The target is a fucolectin-like protein from Elasmobranchii.

Target sequence: MMKLAHVLVFAFLWGVFHLGNSHENLVAGVRATQSTTGRHFANANNAIDGNHDSLFHHSSCSLTFRQCNPWWRVDLERHFRIFVVRITNVRSQRNFLNGAEIRIGDSLENNGNNNTLCAKIVNIPSGATRDFFCANPRGVHGRFLNIILPICRNRLIICEVEAYGFHDPH

Starting antibody Fv, numbered sequentially along each chain: VH: QVQLVQSGAEVKKPGASVKVSCKAFGYTFTDHAMHWVRQAPGQGLEWVGWILLKGGKTNYAQKFQGRVTMTRDTSISTAYMELSRLRSDDTAVYYCARPLDRTDAFDIWGQGTMVTVSS VL: DIQMTQSPSSVSASVGDRVTIACRASESSSFDLNWYQQRPGKAPQLLIYAVDNLQSGVPSRFSGSGSGTDFTLTINSLQPEDFATYYCQQEGIRSWTFGGGTKLEIK

Structure prediction before any mutation:
Amino acid sequence: MMKLAHVLVFAFLWGVFHLGNSHENLVAGVRATQSTTGRHFANANNAIDGNHDSLFHHSSCSLTFRQCNPWWRVDLERHFRIFVVRITNVRSQRNFLNGAEIRIGDSLENNGNNNTLCAKIVNIPSGATRDFFCANPRGVHGRFLNIILPICRNRLIICEVEAYGFHDPH
Amino acid sequence: QVQLVQSGAEVKKPGASVKVSCKAFGYTFTDHAMHWVRQAPGQGLEWVGWILLKGGKTNYAQKFQGRVTMTRDTSISTAYMELSRLRSDDTAVYYCARPLDRTDAFDIWGQGTMVTVSS
Amino acid sequence: DIQMTQSPSSVSASVGDRVTIACRASESSSFDLNWYQQRPGKAPQLLIYAVDNLQSGVPSRFSGSGSGTDFTLTINSLQPEDFATYYCQQEGIRSWTFGGGTKLEIK
């Protein structure tokens, strides 16, 4: 998806990168939380530690309990305009991410799960990493990035989240 | 075939230690955790603890804290459970068990190792 | 730790019968519950994981259900090979607790 666009964006940014850095992962050095923690080695911060390992027993993934509407949230600590979110799925025969929503905004109402929809997650293969471009071509403004699975009787498992965009102090 | 093969039966005196081994075949050893479960004669199943085979992190049932040590040797795909200061009520079959890929339901079990503690 | 209470502790049944085994947790939590079968002298075998997911290779006459504190294993149309002991098991944050077991015997 958008392979040529990524190449062109990289070449263009070389000349203007001092205004912002679209290659800088916005979750680096920040903290995450989740609705519940299903194992003590599977806390929310595992999804932003820079480790794309997709094997659950390598302790590199987050995990909730089996519940309704499990969610994960990162506080970016500043306001950004986010264009793409990269997500690494766990290696498993079951699906824990299909139908999840990526939501970005400034509100913590309903734990941030009512913020603007960036994208819906569809069909990340077992252990794979996929890019999700926000539906708004101007990106989505926010400080909080949430992933919520709006179903019951499932777990949310995320092995890595990356976010890319520009600082947007409004 | 995927299997777990355990060391043979042991007879020990009270106060001694025992170390049970569990060798994995047919899969990548460090991809999974390893759990240990015991069963006293005529009794039910009792969880002892787990080890993450990649990093060596462990978690033990409170009953066994201070008496159990779980280790592994990744070069020979073998997990170990050592139980110290043995008592007669430690007499049991000890199983190693592999959890499924992301859930801790145990899909592969070793054949069991009988440990008998008698004076 | 969550305690798991199984009932009945034993049951006598005939081939072709429908059998239901109960497992109750001491408190409601958002945990998964698994079921195992153990034949005499053998290691346990996984039947059902995460309440209602049938393990590969397990006959469809086995099913699981439940929520909150109350969970059941159902065997429809009992077969001769089903006479064994059945255990439930909760998987938690720091502890994995088994029920006391239910022995299924030939009537």

All structures and binding effects here are computed predictions, and experiments might show something different.

Is heavy D31S+L100F+D104N a predicted improvement or a regression over the starting design, our first parent?

Result: A large regression. The variant has no reliable pose. One plausible cause is that heavy N104 lacks the charge with which D104 pairs with target R39.

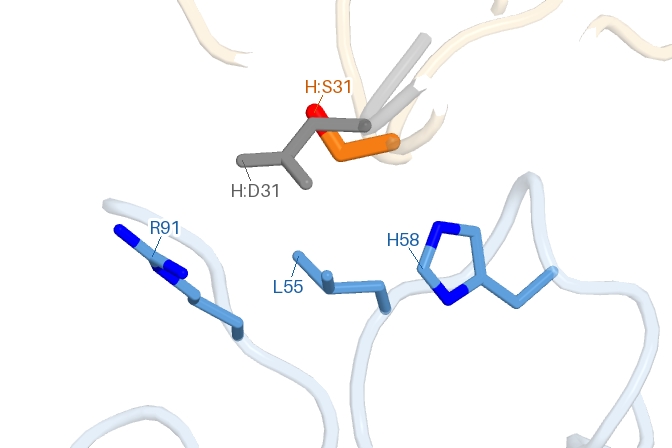
Heavy D31S, overlaid on the parent's pose near target L55, H58 and R91, with the old side chain gray, the new orange and the target blue. Dashes in these pictures mark polar contacts in a single prediction; a bond that most other predictions lack is treated as absent in the text.

Does heavy D104Y + light Y49Q+R94S help or harm predicted binding?

Result: It harms it greatly. The replaced residues contact target R39, H57, R94 and H40 in the parent. Without a trustworthy new pose, we cannot say which contact matters most.

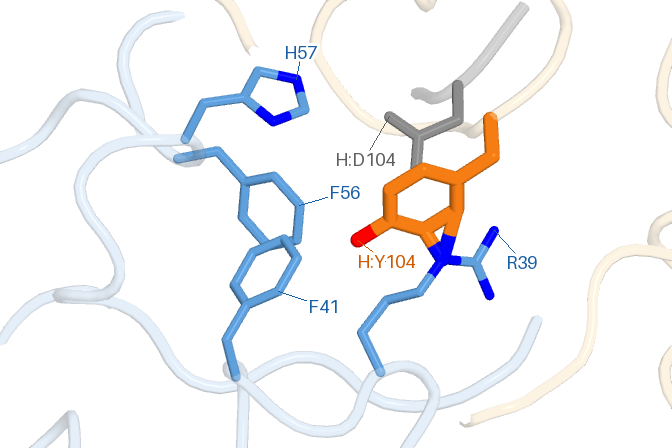
Heavy D104Y beside target R39, F41, F56 and H57.

With heavy D101T + light E91R, would the modelled binder hold on more firmly?

Result: No, far less firmly. Light E91 forms a salt bridge with target R39, which arginine would probably repel, though the new pose is uncertain.

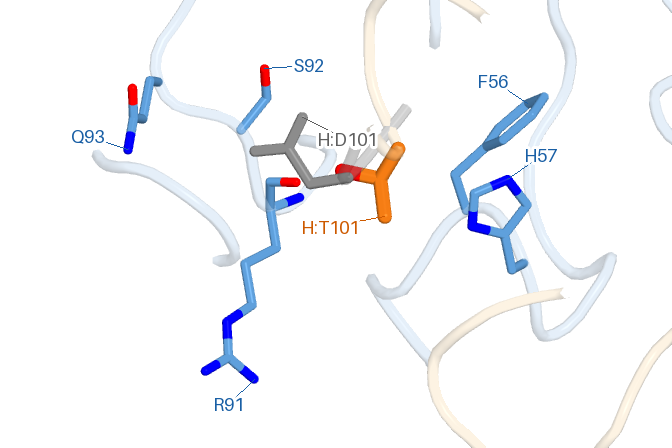
Heavy D101T, overlaid on the parent's pose near target H57, S92 and Q93.

Suppose we introduce heavy L100I+D101S+T103I. What happens to predicted binding?

Result: It falls sharply. These CDR-H3 residues only graze the target in the parent, and the variant cannot be placed reliably, so contacts leave the loss unexplained.

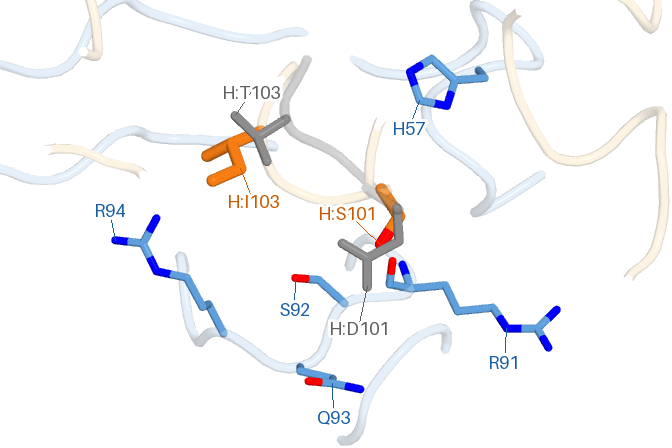
Heavy D101S+T103I, overlaid on the parent's pose near target H57, S92 and R94.

Is heavy D31N+N59H+D104Q expected to bind worse than the parent?

Result: Yes, far worse. No dependable pose emerges. Again heavy 104 loses its charge, suggesting that the salt bridge to target R39 matters, although other replacements accompany it each time.

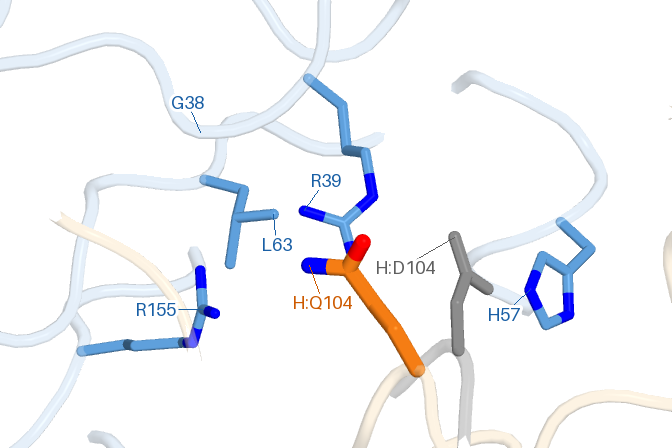
Heavy D104Q, overlaid on the parent's pose near target R39 and H57.

Does heavy A33T+K54Q+D101Q give the target a stronger predicted partner?

Result: No, a much weaker one. In the parent, heavy A33 and K54 rest against target H57 and H58. That fit may be disturbed, but the new arrangement is unresolved.

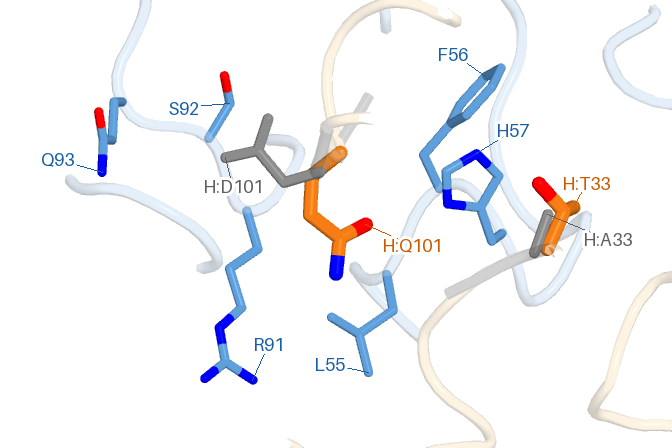
Heavy A33T+D101Q, overlaid on the parent's pose near target H57 and S92.

In computed binding, is heavy L52I + light Y49D+N53S a step forward or back?

Result: A step back. Heavy I52 still meets target F41, but light D49 barely reaches target R94, where the tyrosine packed. The hydrogen bond to target H57 from heavy D104 also disappears, while one from the heavy L100 backbone appears.

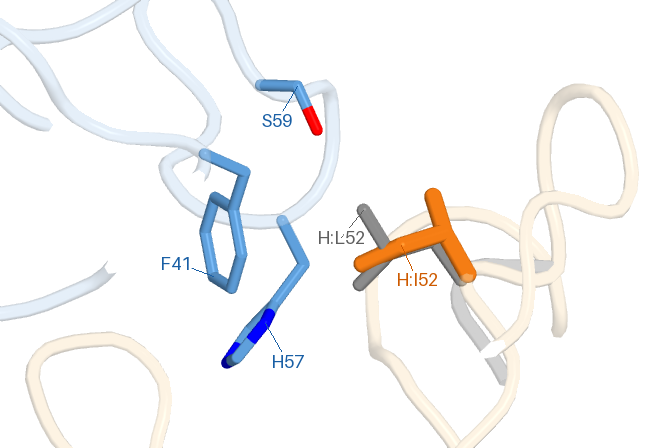
Heavy L52I beside target F41, H57 and S59.

Is predicted binding helped or harmed by heavy H32Y+R102V + light S30Y?

Result: Helped, and this variant becomes the parent. Heavy R102, in CDR-H3, sat near the like charges of target R94 and R155. Valine removes that charge, keeps target F96 and I157, and adds F56 and V90, so it probably suits this hydrophobic patch better.

Light Y30 also reaches target Q67, and heavy D101 gains a hydrogen bond to target S92, while heavy Y32 stays peripheral. No replacement can take sole credit.

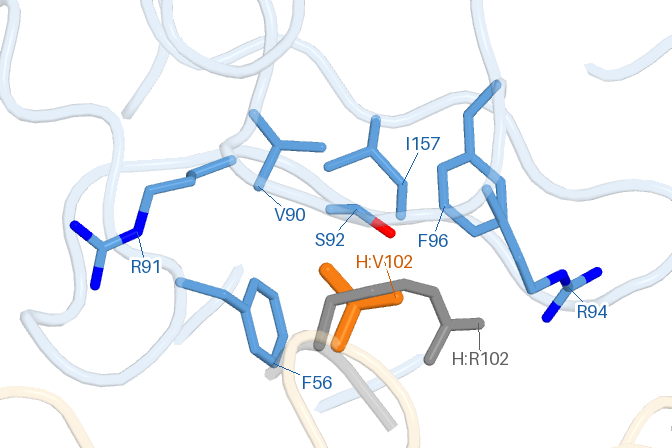
Heavy R102V among target F56, V90, R94, F96 and I157.

Would heavy A33L+K57F+P99A tighten the predicted grip?

Result: No, it loosens it greatly. Heavy L33 still touches target H57, but A99 loses the proline's contact there. Heavy D31 also loses target L55 and R91, perhaps because the bulkier leucine shifts CDR-H1.

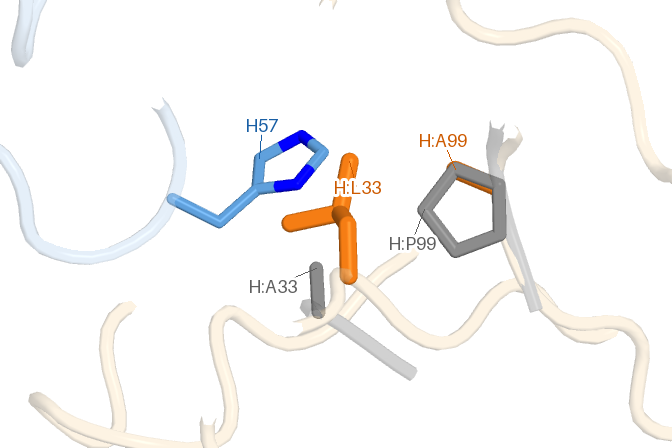
Heavy A33L+P99A beside target H57.

What happens to modelled binding with heavy A33F + light Y30F+D32S?

Result: It drops steeply. Light S32 gives up the aspartate's salt bridges to target R66 and R155, and light F30 only brushes target F65 and R66. These losses seem to outweigh heavy F33's new contact with target F41.

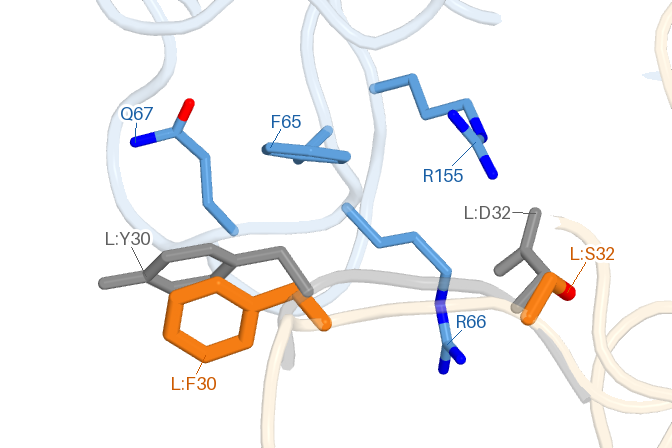
Light Y30F+D32S beside target F65, R66, Q67 and R155.

Is the binder predicted to be worse after heavy Y32F + light F31Y?

Result: No, about the same, and the parent stays. Light 31 loses its packing against target F65, while light D52 gains a salt bridge to target R153, possibly an even trade.

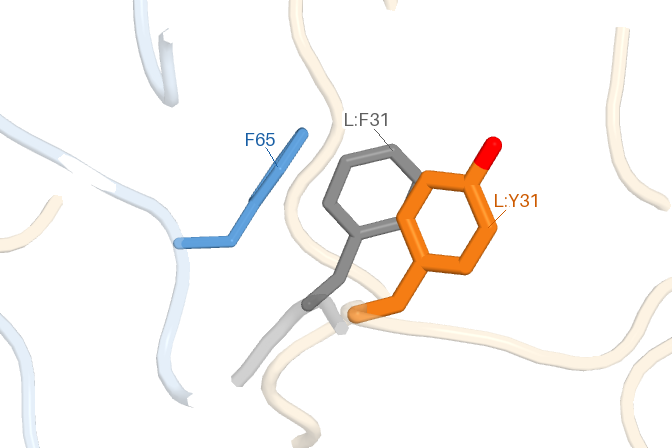
Light F31Y beside target F65.

Should we expect a stronger partner from heavy T30L+D31I+A33S?

Result: No, a weaker one. Heavy L30 keeps the backbone hydrogen bond to target H58, and heavy S33 still meets target H57. Heavy I31 retains target L55 but cannot pair with R91, a possible source of the loss.

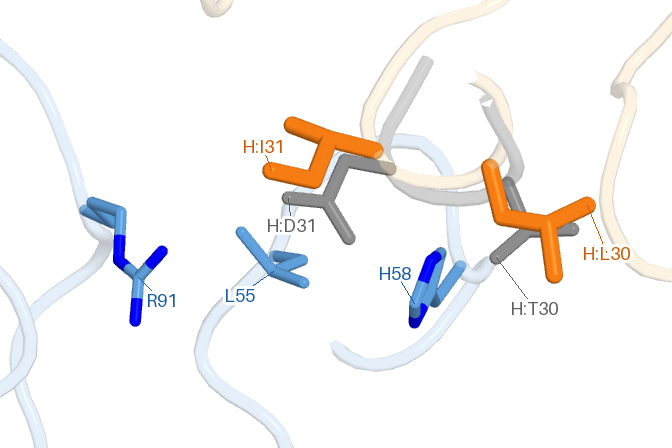
Heavy T30L+D31I beside target L55, H58 and R91.

Is light F31Y+I93E a predicted improvement or a regression?

Result: An improvement, and both replacements carry forward. Light I93 lay against target H40 and F65, whereas E93 follows target G38, R39 and H40, bonding backbone to backbone with H40. Light Y31 leaves target F65 for R66, Q67 and R153, making backbone hydrogen bonds with R66.

Since light F31Y brought no net gain alongside heavy Y32F, the glutamate or the pairing probably matters here.

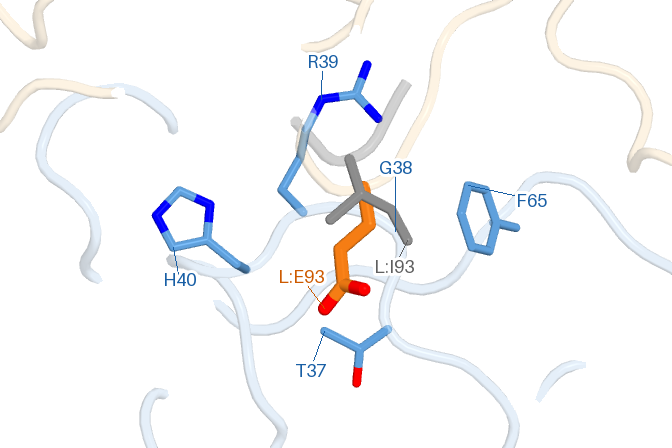
Light I93E beside target G38, R39, H40 and F65.

Does heavy T30L+A33T + light Y30F help or harm computed binding?

Result: It harms it badly. Light F30 loses the tyrosine's packing against target T36, F65 and Q67, and takes over backbone bonding to target R66 from light Y31. A new hydrogen bond from heavy T33 to target H57 evidently does not compensate.

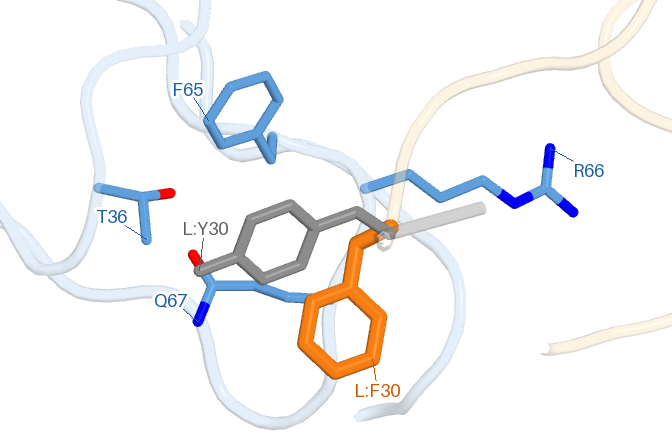
Light Y30F beside target T36, F65, R66 and Q67.

With heavy D101S + light E93T, would the modelled hold be firmer?

Result: No, less firm. Heavy 101 trades hydrogen bonds to target S92 and Q93 for a backbone bond to H57. Light T93 keeps target R39 but loses G38 and H40. Removing acids from this basic surface may also contribute.

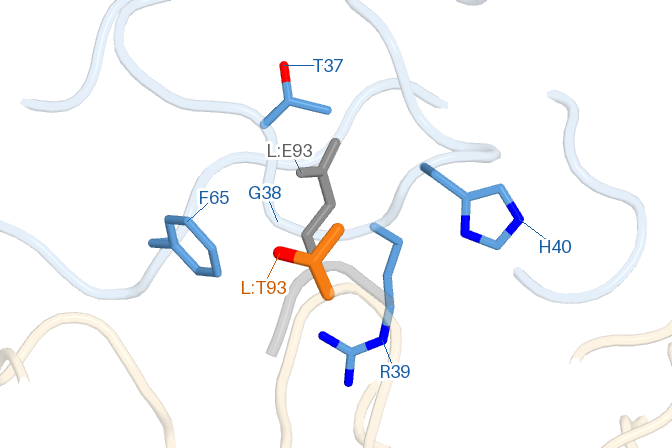
Light E93T beside target G38, R39 and H40.

If we introduce heavy T30W+A33H, where does predicted binding go?

Result: Far down. Heavy W30 loses the backbone hydrogen bond to target H58. Heavy H33 gains a hydrogen bond to target H57, but heavy L52 parts from target F41, suggesting that the larger rings fit poorly.

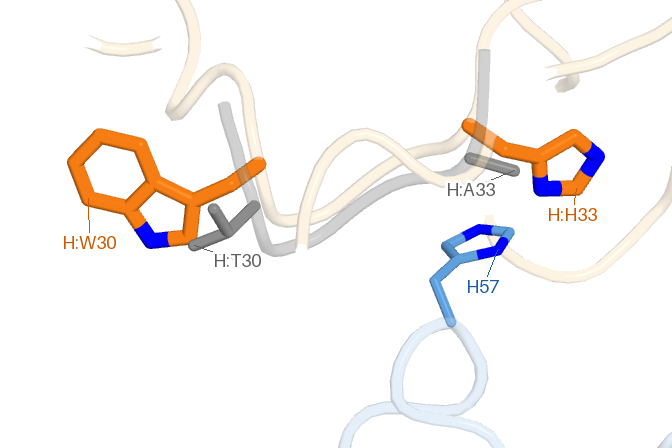
Heavy T30W+A33H beside target H57.

Does heavy K54Y+T103D + light W96D make a stronger predicted partner than the parent?

Result: Yes, a stronger one, and it becomes the parent. Heavy T103 scarcely reached target R155, whereas D103 forms salt bridges with target R66, R94 and R155. Heavy Y54 keeps the contact with target H58, while light D96 gives up the tryptophan's packing against target R39. Charge pairing is the likeliest explanation, though it is not tested alone.

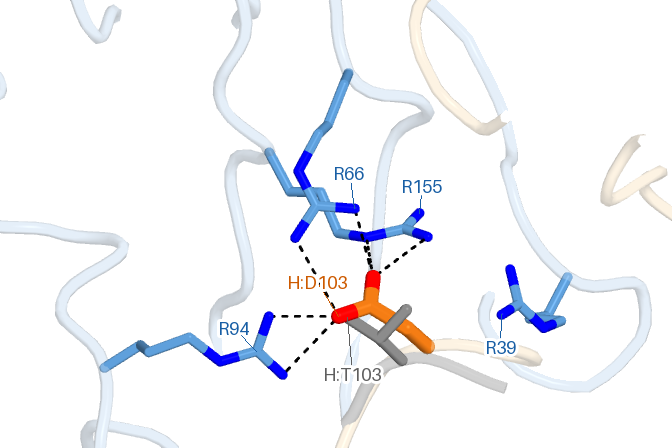
Heavy T103D among target R39, R66, R94 and R155.

That variant is the best overall, with a confidently modelled interface and far better predicted binding than the start. It carries heavy H32Y+K54Y+R102V+T103D and light S30Y+F31Y+I93E+W96D.

Final sequence: VH: QVQLVQSGAEVKKPGASVKVSCKAFGYTFTDYAMHWVRQAPGQGLEWVGWILLYGGKTNYAQKFQGRVTMTRDTSISTAYMELSRLRSDDTAVYYCARPLDVDDAFDIWGQGTMVTVSS VL: DIQMTQSPSSVSASVGDRVTIACRASESSYYDLNWYQQRPGKAPQLLIYAVDNLQSGVPSRFSGSGSGTDFTLTINSLQPEDFATYYCQQEGERSDTFGGGTKLEIK

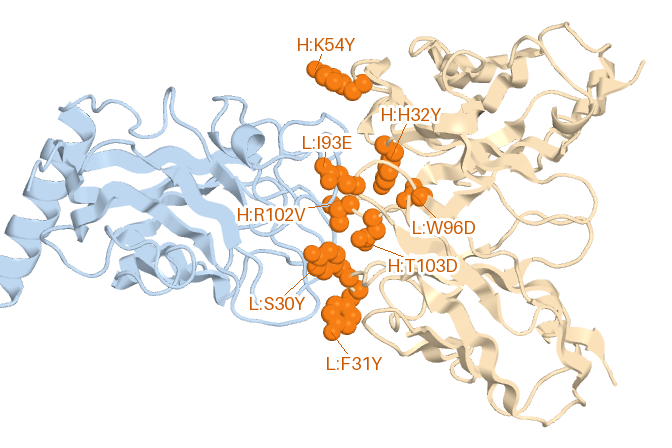
The final complex, with the target pale blue, the binder pale orange and side chains that differ from the start as orange spheres.

So what does this target want? Because the replacements come in groups, each preference is an inference. Above all, the predictions favor acids facing its arginines: heavy D104 and light E91 at target R39, heavy D103 and light D32 at target R66 and R155, heavy D101 at target S92 and R94, and light D52 at target R153. Among these, they favor a compact hydrophobic residue at heavy 102, against target F56, F96 and I157.

Around that core, they favor tyrosines at light 30 and 31 along target F65 to Q67, and glutamate at light 93 beside target R39 and H40. Heavy W50 and L52 cover target F41, while heavy T30, D31 and a small A33 line target L55 to H58.

The predictions argue against removing the interface acids, placing positive charge near the target's arginines, dropping the hydroxyl of light Y30, or enlarging heavy A33, even when the larger side chain adds a hydrogen bond.